# Designing a minibinder against a bacterial AMP-binding protein

Target sequence: YEDERLTYAELNRRANQLAHHLKGMGVGPEVRVGLCVERSLELVVSVLGILKAGGVYVPLDASYPLERLTWMKAEAGVALLVAQEKLADEVAAGGELVVCVDTEWGTQIALQPESTPVA

Starting binder: QDESREREEEEERFLQEILKMLERNQKRVQRLLGGSKAGKEIAKLIKRIEKAIKKIIKEIIIDVREQ

Backbone model:
Amino acid sequence: YEDERLTYAELNRRANQLAHHLKGMGVGPEVRVGLCVERSLELVVSVLGILKAGGVYVPLDASYPLERLTWMKAEAGVALLVAQEKLADEVAAGGELVVCVDTEWGTQIALQPESTPVA
Amino acid sequence: QDESREREEEEERFLQEILKMLERNQKRVQRLLGGSKAGKEIAKLIKRIEKAIKKIIKEIIIDVREQ
């Protein structure tokens, strides 16, 4: 029951759900999605979800000064952010659209299909 | 035995699929941003993320088997 196939399937299902959510928000080829998630299962799901949506993940370090984060987002052309809520305020100073994977999961992301998105 | 080898093969296959996706992202970032100072900084952060993902996947598999 608890073999690695179930663990992989769980990660895949969650990544697919996030990918569908992101595609609904306009993520696709050439769309740069900022990523600010601590080392966790959520990090894996977030990265895979962005890539499955067809987007490009661009990591941001929440410890950077706000001015440096603003510069990096502008230079990278970040269209929206995927972040944990506790980190979102540190990286979303420019009014970017933010997906808080930890707080939005149960209300919005988990309602999405679990199927692999069509690229 | 066979069950243990099958798990190791599936773990490696899952890891290789993820690594391929990560490599594709690294190439896309390099193509889009590689000529800039911001792009060089982002590439360093991407390497950190890839290393973290590899460790998390291996730790998750070990934790599941030991419970």
């Amino acid at each position: 029951y608890e073999d690695e196939r179930l663990t992989y399937a769980e990660l895949n299902r969650r990544a697919n759900q996030l990918a569908h959510h992101l595609k609904g928000m306009g993520v696709g080829p050439e769309v740069r999605v900022g990523l600010c998630v601590e080392r966790s299962l959520e990090l894996v799901v977030s990265v895979l979800g962005i890539l499955k949506a067809g987007g490009v993940y661009v990591p941001l370090d929440a410890s950077y000064p706000l001015e440096r984060l603003t510069w990096m987002k502008a230079e990278a052309g970040v269209a929206l952010l995927v972040a944990q809520e506790k980190l979102a305020d540190e990286v979303a100073a420019g009014g970017e659209l933010v997906v808080c994977v930890d707080t939005e999961w149960g209300t919005q992301i988990a309602l999405q299909p679990e199927s692999t998105p069509v690229a | 035995q066979d069950e243990s080898r099958e798990r190791e093969e599936e773990e490696e296959r899952f890891l290789q699929e993820i690594l391929k996706m990560l490599e594709r992202n690294q190439k896309r970032v390099q193509r889009l941003l590689g000529g800039s100072k911001a792009g060089k900084e982002i590439a360093k952060l991407i390497k950190r993320i890839e290393k973290a993902i590899k460790k998390i996947i291996k730790e998750i598999i070990i934790d599941v088997r030991e419970q």

All structures and binding changes here are computed predictions, not measurements.

## E to A at position 8, E to D at 11, A to I at 52

The predicted effect on binding is neutral. Binder I52 rests against target R39 and L43, which alanine only grazes; D11 still meets target Y8, and position 8 makes no lasting contact. The start remains the parent sequence, which only a predicted gain replaces.

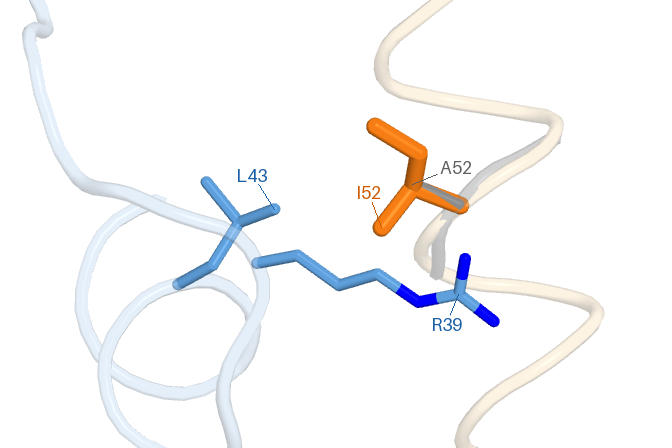
A to I at position 52 near target R39 and L43, with the old side chain gray, the new orange and target residues blue. Dashes in these pictures mark polar contacts in a single prediction; a bond that most other predictions lack is treated as absent in the text.

## F to M at position 14, I to F at 42, A to Q at 52

One would expect this variant to bind about as tightly as the parent sequence. Binder F42 reaches beyond target V58 to P59, M72 and A76, and Q52 meets R39 and L43. Binder M14, however, loses target L11, so gains and losses may cancel.

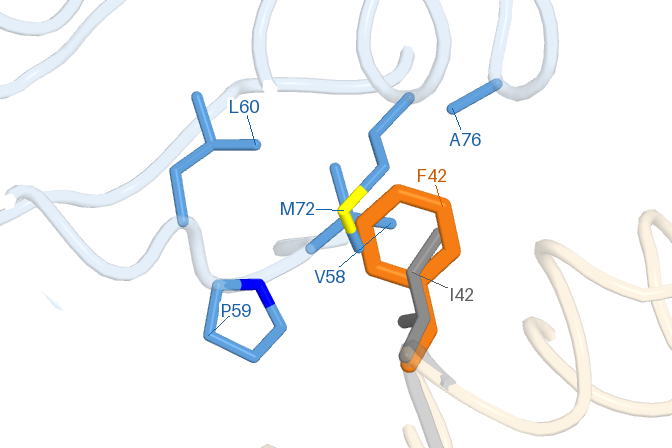
I to F at position 42, with target V58, P59, M72 and A76.

## E to K at position 41, I to K at 42

By the model's reckoning, this is a far weaker binder. Binder K41 exchanges a hydrogen bond to target Y64 and a salt bridge to R68 for like-charge proximity to R68. Binder K42 brings charge against nonpolar target V58 and M72, plausibly a costly mismatch.

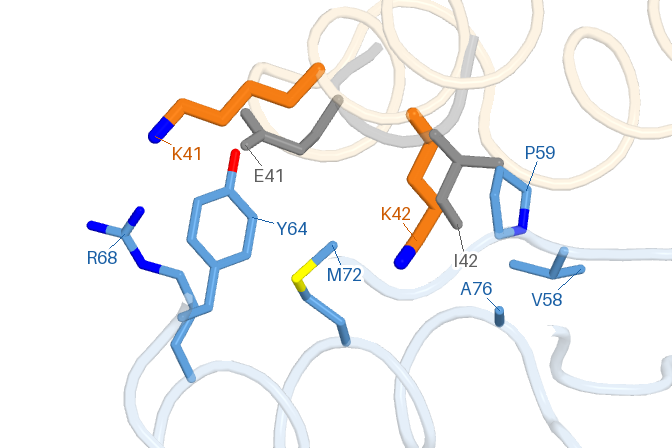
Both changes to K, at positions 41 and 42, near target V58, Y64, R68 and M72.

## F to N at position 14, N to F at 25, R to E at 48

This step is computed to be neutral for binding. Binder F25 keeps target L51, V56 and Y57 but cannot reproduce asparagine's hydrogen bond to the Y57 backbone. Binder N14 loses target L11, and E48 the salt bridge to D61. New contacts from binder L15 and I57 to target Y8 may compensate.

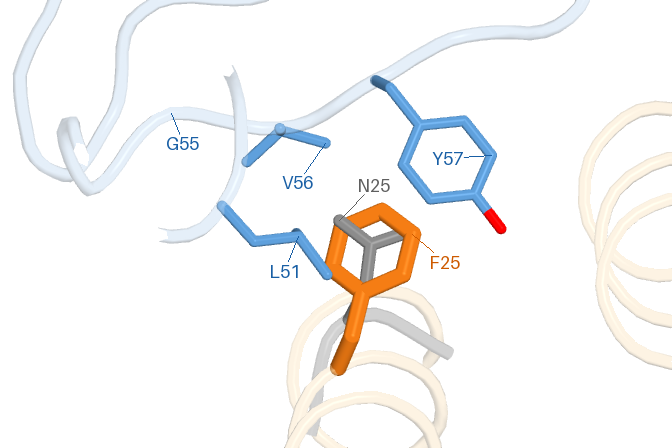
N to F at position 25, with target L51, V56 and Y57.

## R to N at position 31, E to D at 50

Binding is expected to match the parent sequence. Binder N31 gives up a salt bridge to target E30, while D50 gains a hydrogen bond to target Y57, perhaps an even trade.

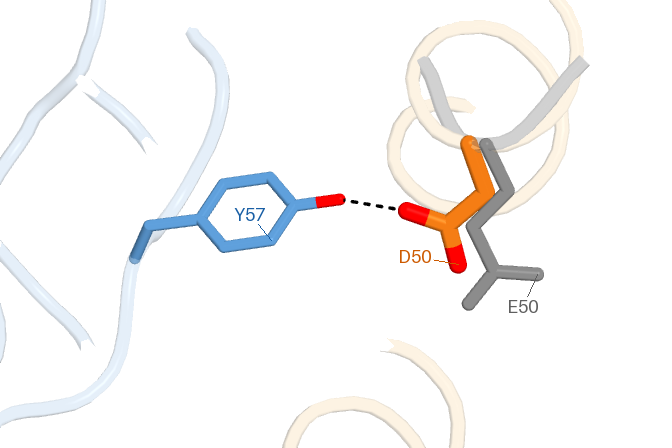
E to D at position 50, beside target Y57.

## R to D at position 7, R to F at 28

The model rates this variant about as good a binder as the parent sequence. Binder D7 loses the salt bridge to target E4. Binder F28 lies against target E30 and V56, without arginine's hydrogen bonds to the G54 and G55 backbone. Neither arginine seems essential.

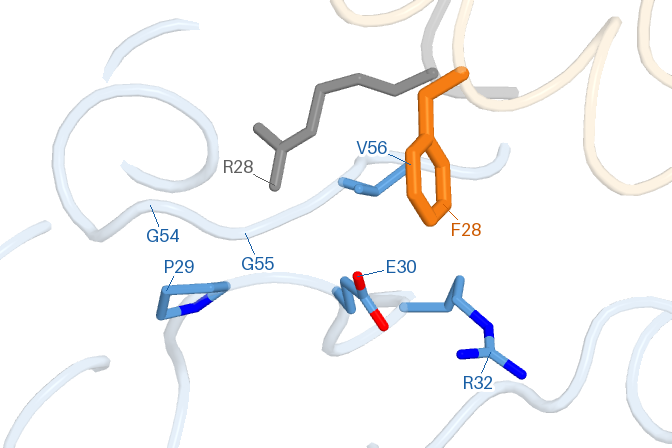
R to F at position 28, with target E30, G54, G55 and V56.

## E to A at position 11, E to S at 41

These changes are neutral for predicted binding. Binder A11 still touches target Y8, while the short S41 loses its bonds to target Y64 and R68. Those polar links appear dispensable.

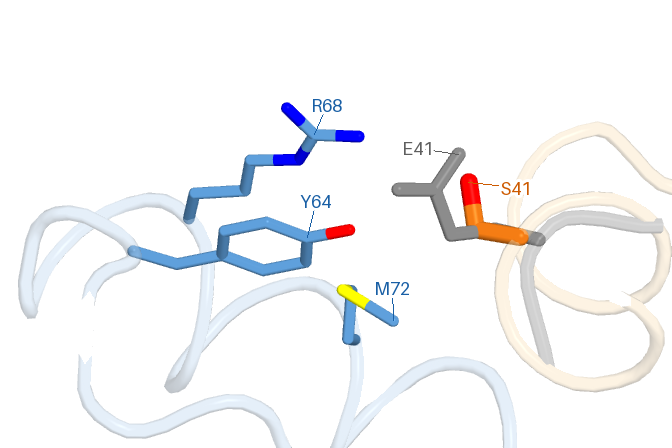
E to S at position 41, with target Y64, R68 and M72.

## E to L at position 41, A to I at 52

One would again expect binding to hold level. Binder L41 swaps glutamate's polar links for nonpolar contact with target M72. Binder I52 again meets target R39 and L43, with no net benefit.

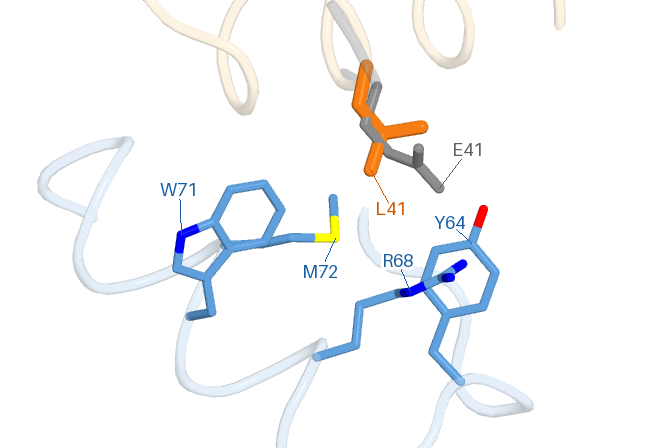
E to L at position 41, with target Y64, R68 and M72.

## F to Y at position 14, R to Q at 31

By the model's reckoning, this variant equals the parent sequence. Binder Y14 keeps target Y8 but not L11, and uncharged Q31 loses target E30. Both lost contacts seem to contribute little.

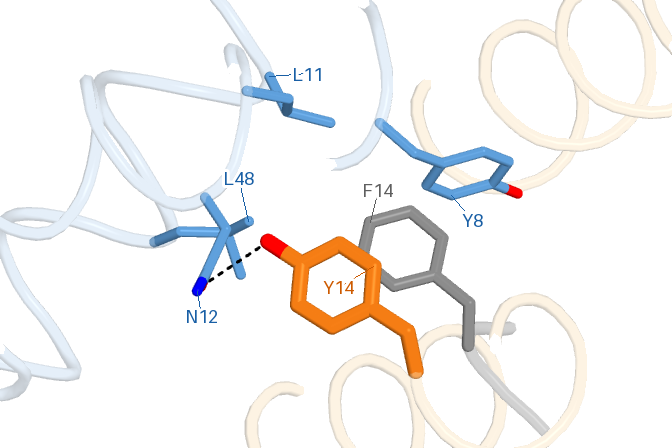
F to Y at position 14, with target Y8, L11 and L48.

## R to H at position 28, R to Y at 48, I to M at 53

The computed effect on binding is neutral. Binder H28 hydrogen-bonds to target E30 instead of the glycine backbone, and Y48 loses target D61. Flexible M53 preserves the binder's hydrophobic contact with target L43, V44 and V47, and adds L48.

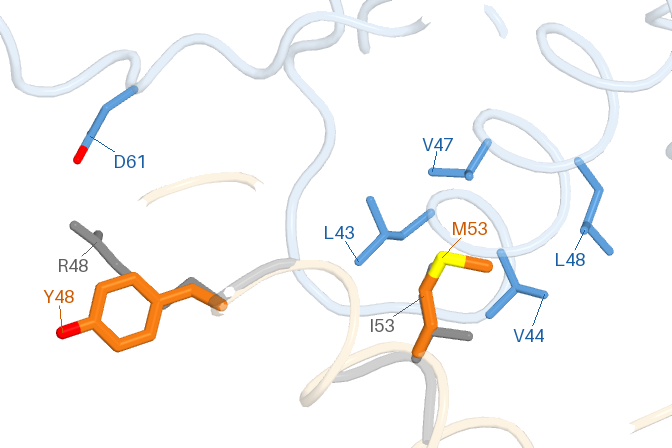
I to M at position 53 and R to Y at 48, with target L43, V44, V47, L48 and D61.

## R to F at position 7, L to I at 33

This variant should, by prediction, bind about as tightly as the parent sequence. Binder F7 trades the salt bridge with target E4 for contact with R5, and the conservative I33 stays against target A76.

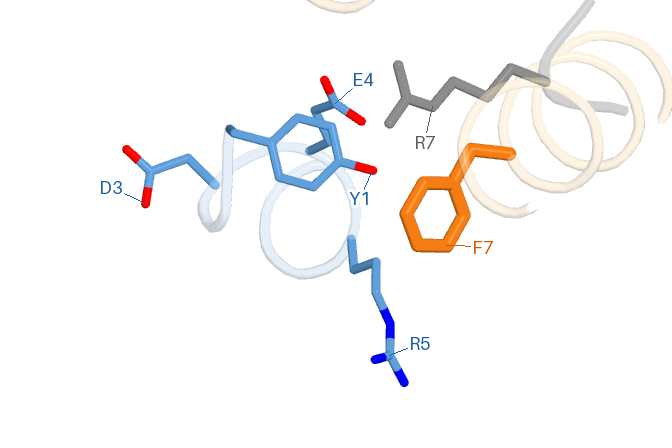
R to F at position 7, with target E4 and R5.

## A to V at position 38, E to R at 41

The model puts this binder level with the parent sequence. Binder V38 adds target M72 to alanine's contacts with W71 and E75, while R41 sits near like-charged target R68. The two effects may offset each other. Positive charge at 41 is tolerated here, casting suspicion on binder K42 in the earlier double-lysine variant.

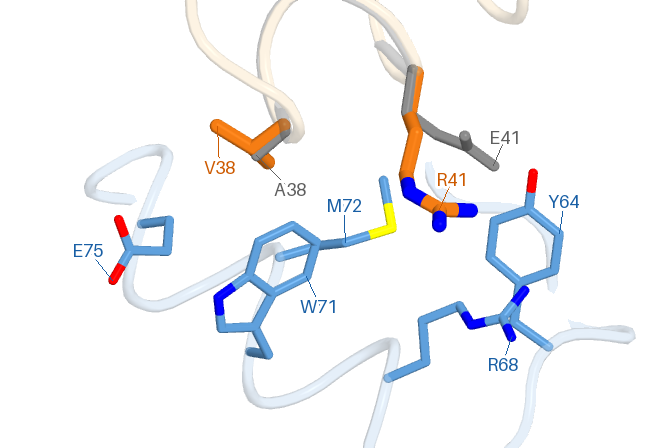
A to V at position 38 and E to R at 41, with target R68, W71, M72 and E75.

## E to M at position 11, A to V at 38

This step is favorable for predicted binding, and the variant becomes the parent sequence. Binder M11 touches target T7 as well as Y8, and V38 again reaches M72, now with binder E41 intact. Binder F14 and I57 also gain target L48 and V44, respectively. Broader nonpolar contact is a plausible cause, though neither change is tested alone.

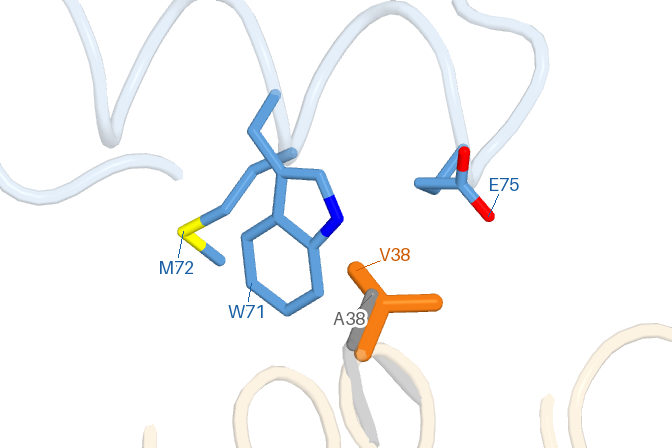
A to V at position 38, with target W71, M72 and E75.

## K to N at position 37, V to M at 38, R to F at 48

One would expect weaker binding than with the new parent sequence. Binder N37 loses lysine's contact with target W71, and F48 loses D61, while M38 keeps valine's partners. Earlier variants tolerate losing the D61 bridge, so positions 37 and 38 are likelier causes.

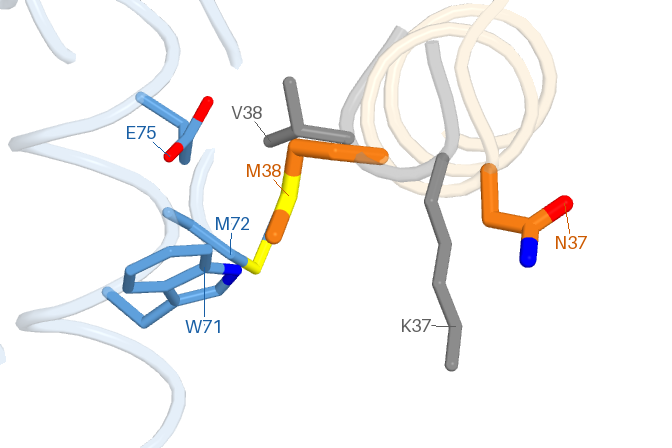
V to M at position 38 and K to N at 37, with target W71, M72 and E75.

## L to W at position 22, V to I at 38, I to Q at 56

By the model's reckoning, this binder is much weaker. Binder W22 adds a hydrogen bond to target Y57, and I38 keeps valine's partners. Binder Q56 bonds to the target S40 backbone but puts a polar amide against V44. Binder N25 and R28 lose hydrogen bonds to the backbone of target Y57 and G55, perhaps displaced by the bulky tryptophan.

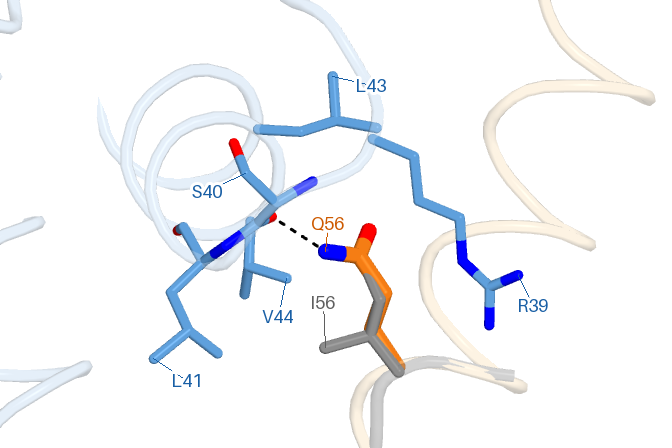
I to Q at position 56, with target R39, S40 and V44.

## E to L at position 10, M to Y at 11, V to Q at 38

The predicted effect on binding is unfavorable. Binder L10 stays against target Y8, and Y11 adds a hydrogen bond to its backbone. Binder Q38 keeps valine's partners, but neighboring K37 loses target W71. A longer side chain at 38 may fit poorly there.

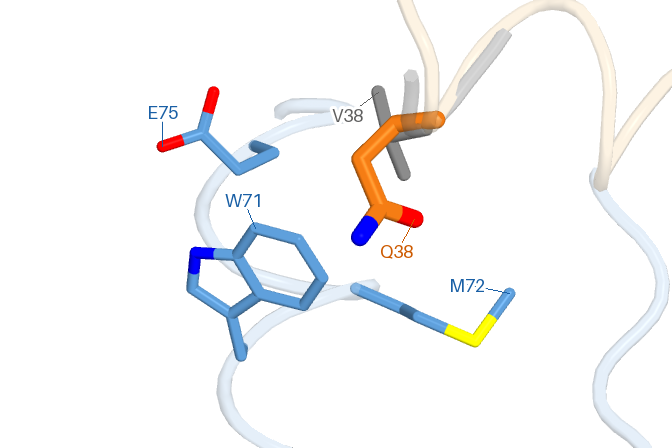
V to Q at position 38, with target W71, M72 and E75.

## K to E at position 27, I to S at 46, E to Q at 59

Tighter binding is expected, and this variant becomes the parent sequence. Binder positions 27 and 59 have no lasting target contact before or after, and S46 only brushes target Y57 and P59, which isoleucine sits against. Target P59 shifts from binder I49 to I42, and binder I60 gains target T7. These contacts do not clearly explain the gain.

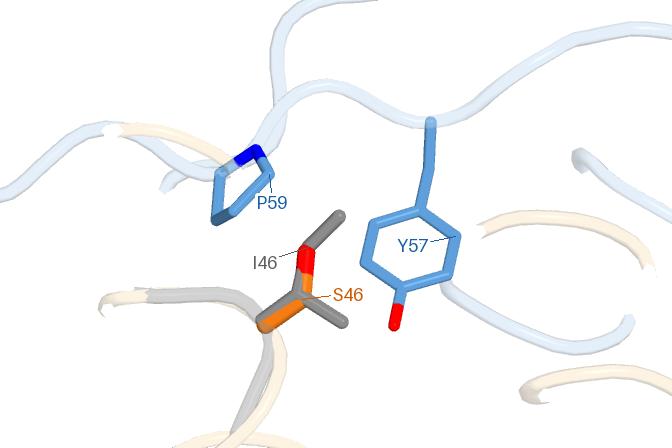
I to S at position 46, with target Y57 and P59.

## M to L at position 21, I to M at 56

The model rates this a weaker binder than the parent sequence. The shorter binder L21 scarcely reaches target L48 and L51. Binder M56 keeps target S40 and gains L43 but loses R39 and V44, while binder I49 loses target L43 and Y57. Looser hydrophobic packing probably accounts for the decline.

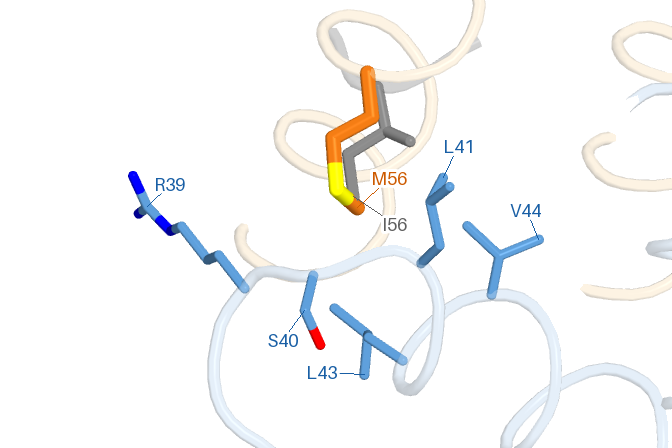
I to M at position 56, with target R39, S40, L43 and V44.

## What the target wants from a binder

The best design, predicted to bind better than the start, carries M11, E27, V38, S46 and Q59.

Final binder: QDESREREEEMERFLQEILKMLERNQERVQRLLGGSKVGKEIAKLSKRIEKAIKKIIKQIIIDVREQ

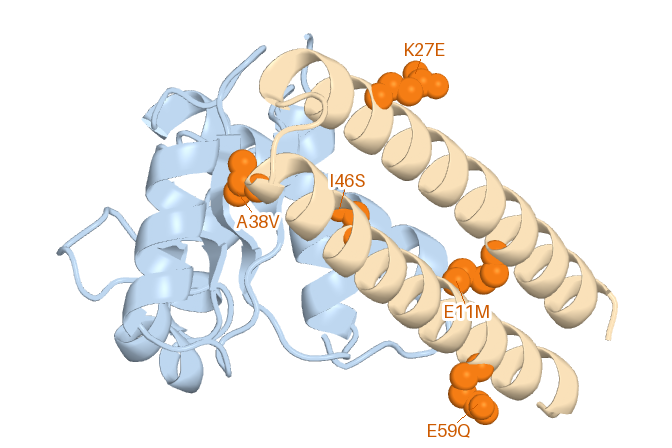
The final complex, with the target pale blue, the binder pale orange and changed side chains as orange spheres.

The predictions favor a largely hydrophobic interface. On the binder's first helix, M11 and F14 cover target Y8, while I18 and M21 meet L48. On the second, I49, I53 and I56 cover target L43, V44, V47 and Y57. Compact valine is favored at binder position 38, against target W71 and M72, beside K37. Binder position 42 suits a nonpolar side chain against target V58, whereas 46 can be small and polar.

The binder's salt bridges from positions 7, 31, 41 and 48 appear negotiable, and extra bulk at 52 brings no evident gain. The predictions argue against lysines at 41 and 42 together, longer side chains at 38, tryptophan at 22, leucine at 21 and replacing I56. Each of these cautions rests on combined changes, so individual blame remains an inference.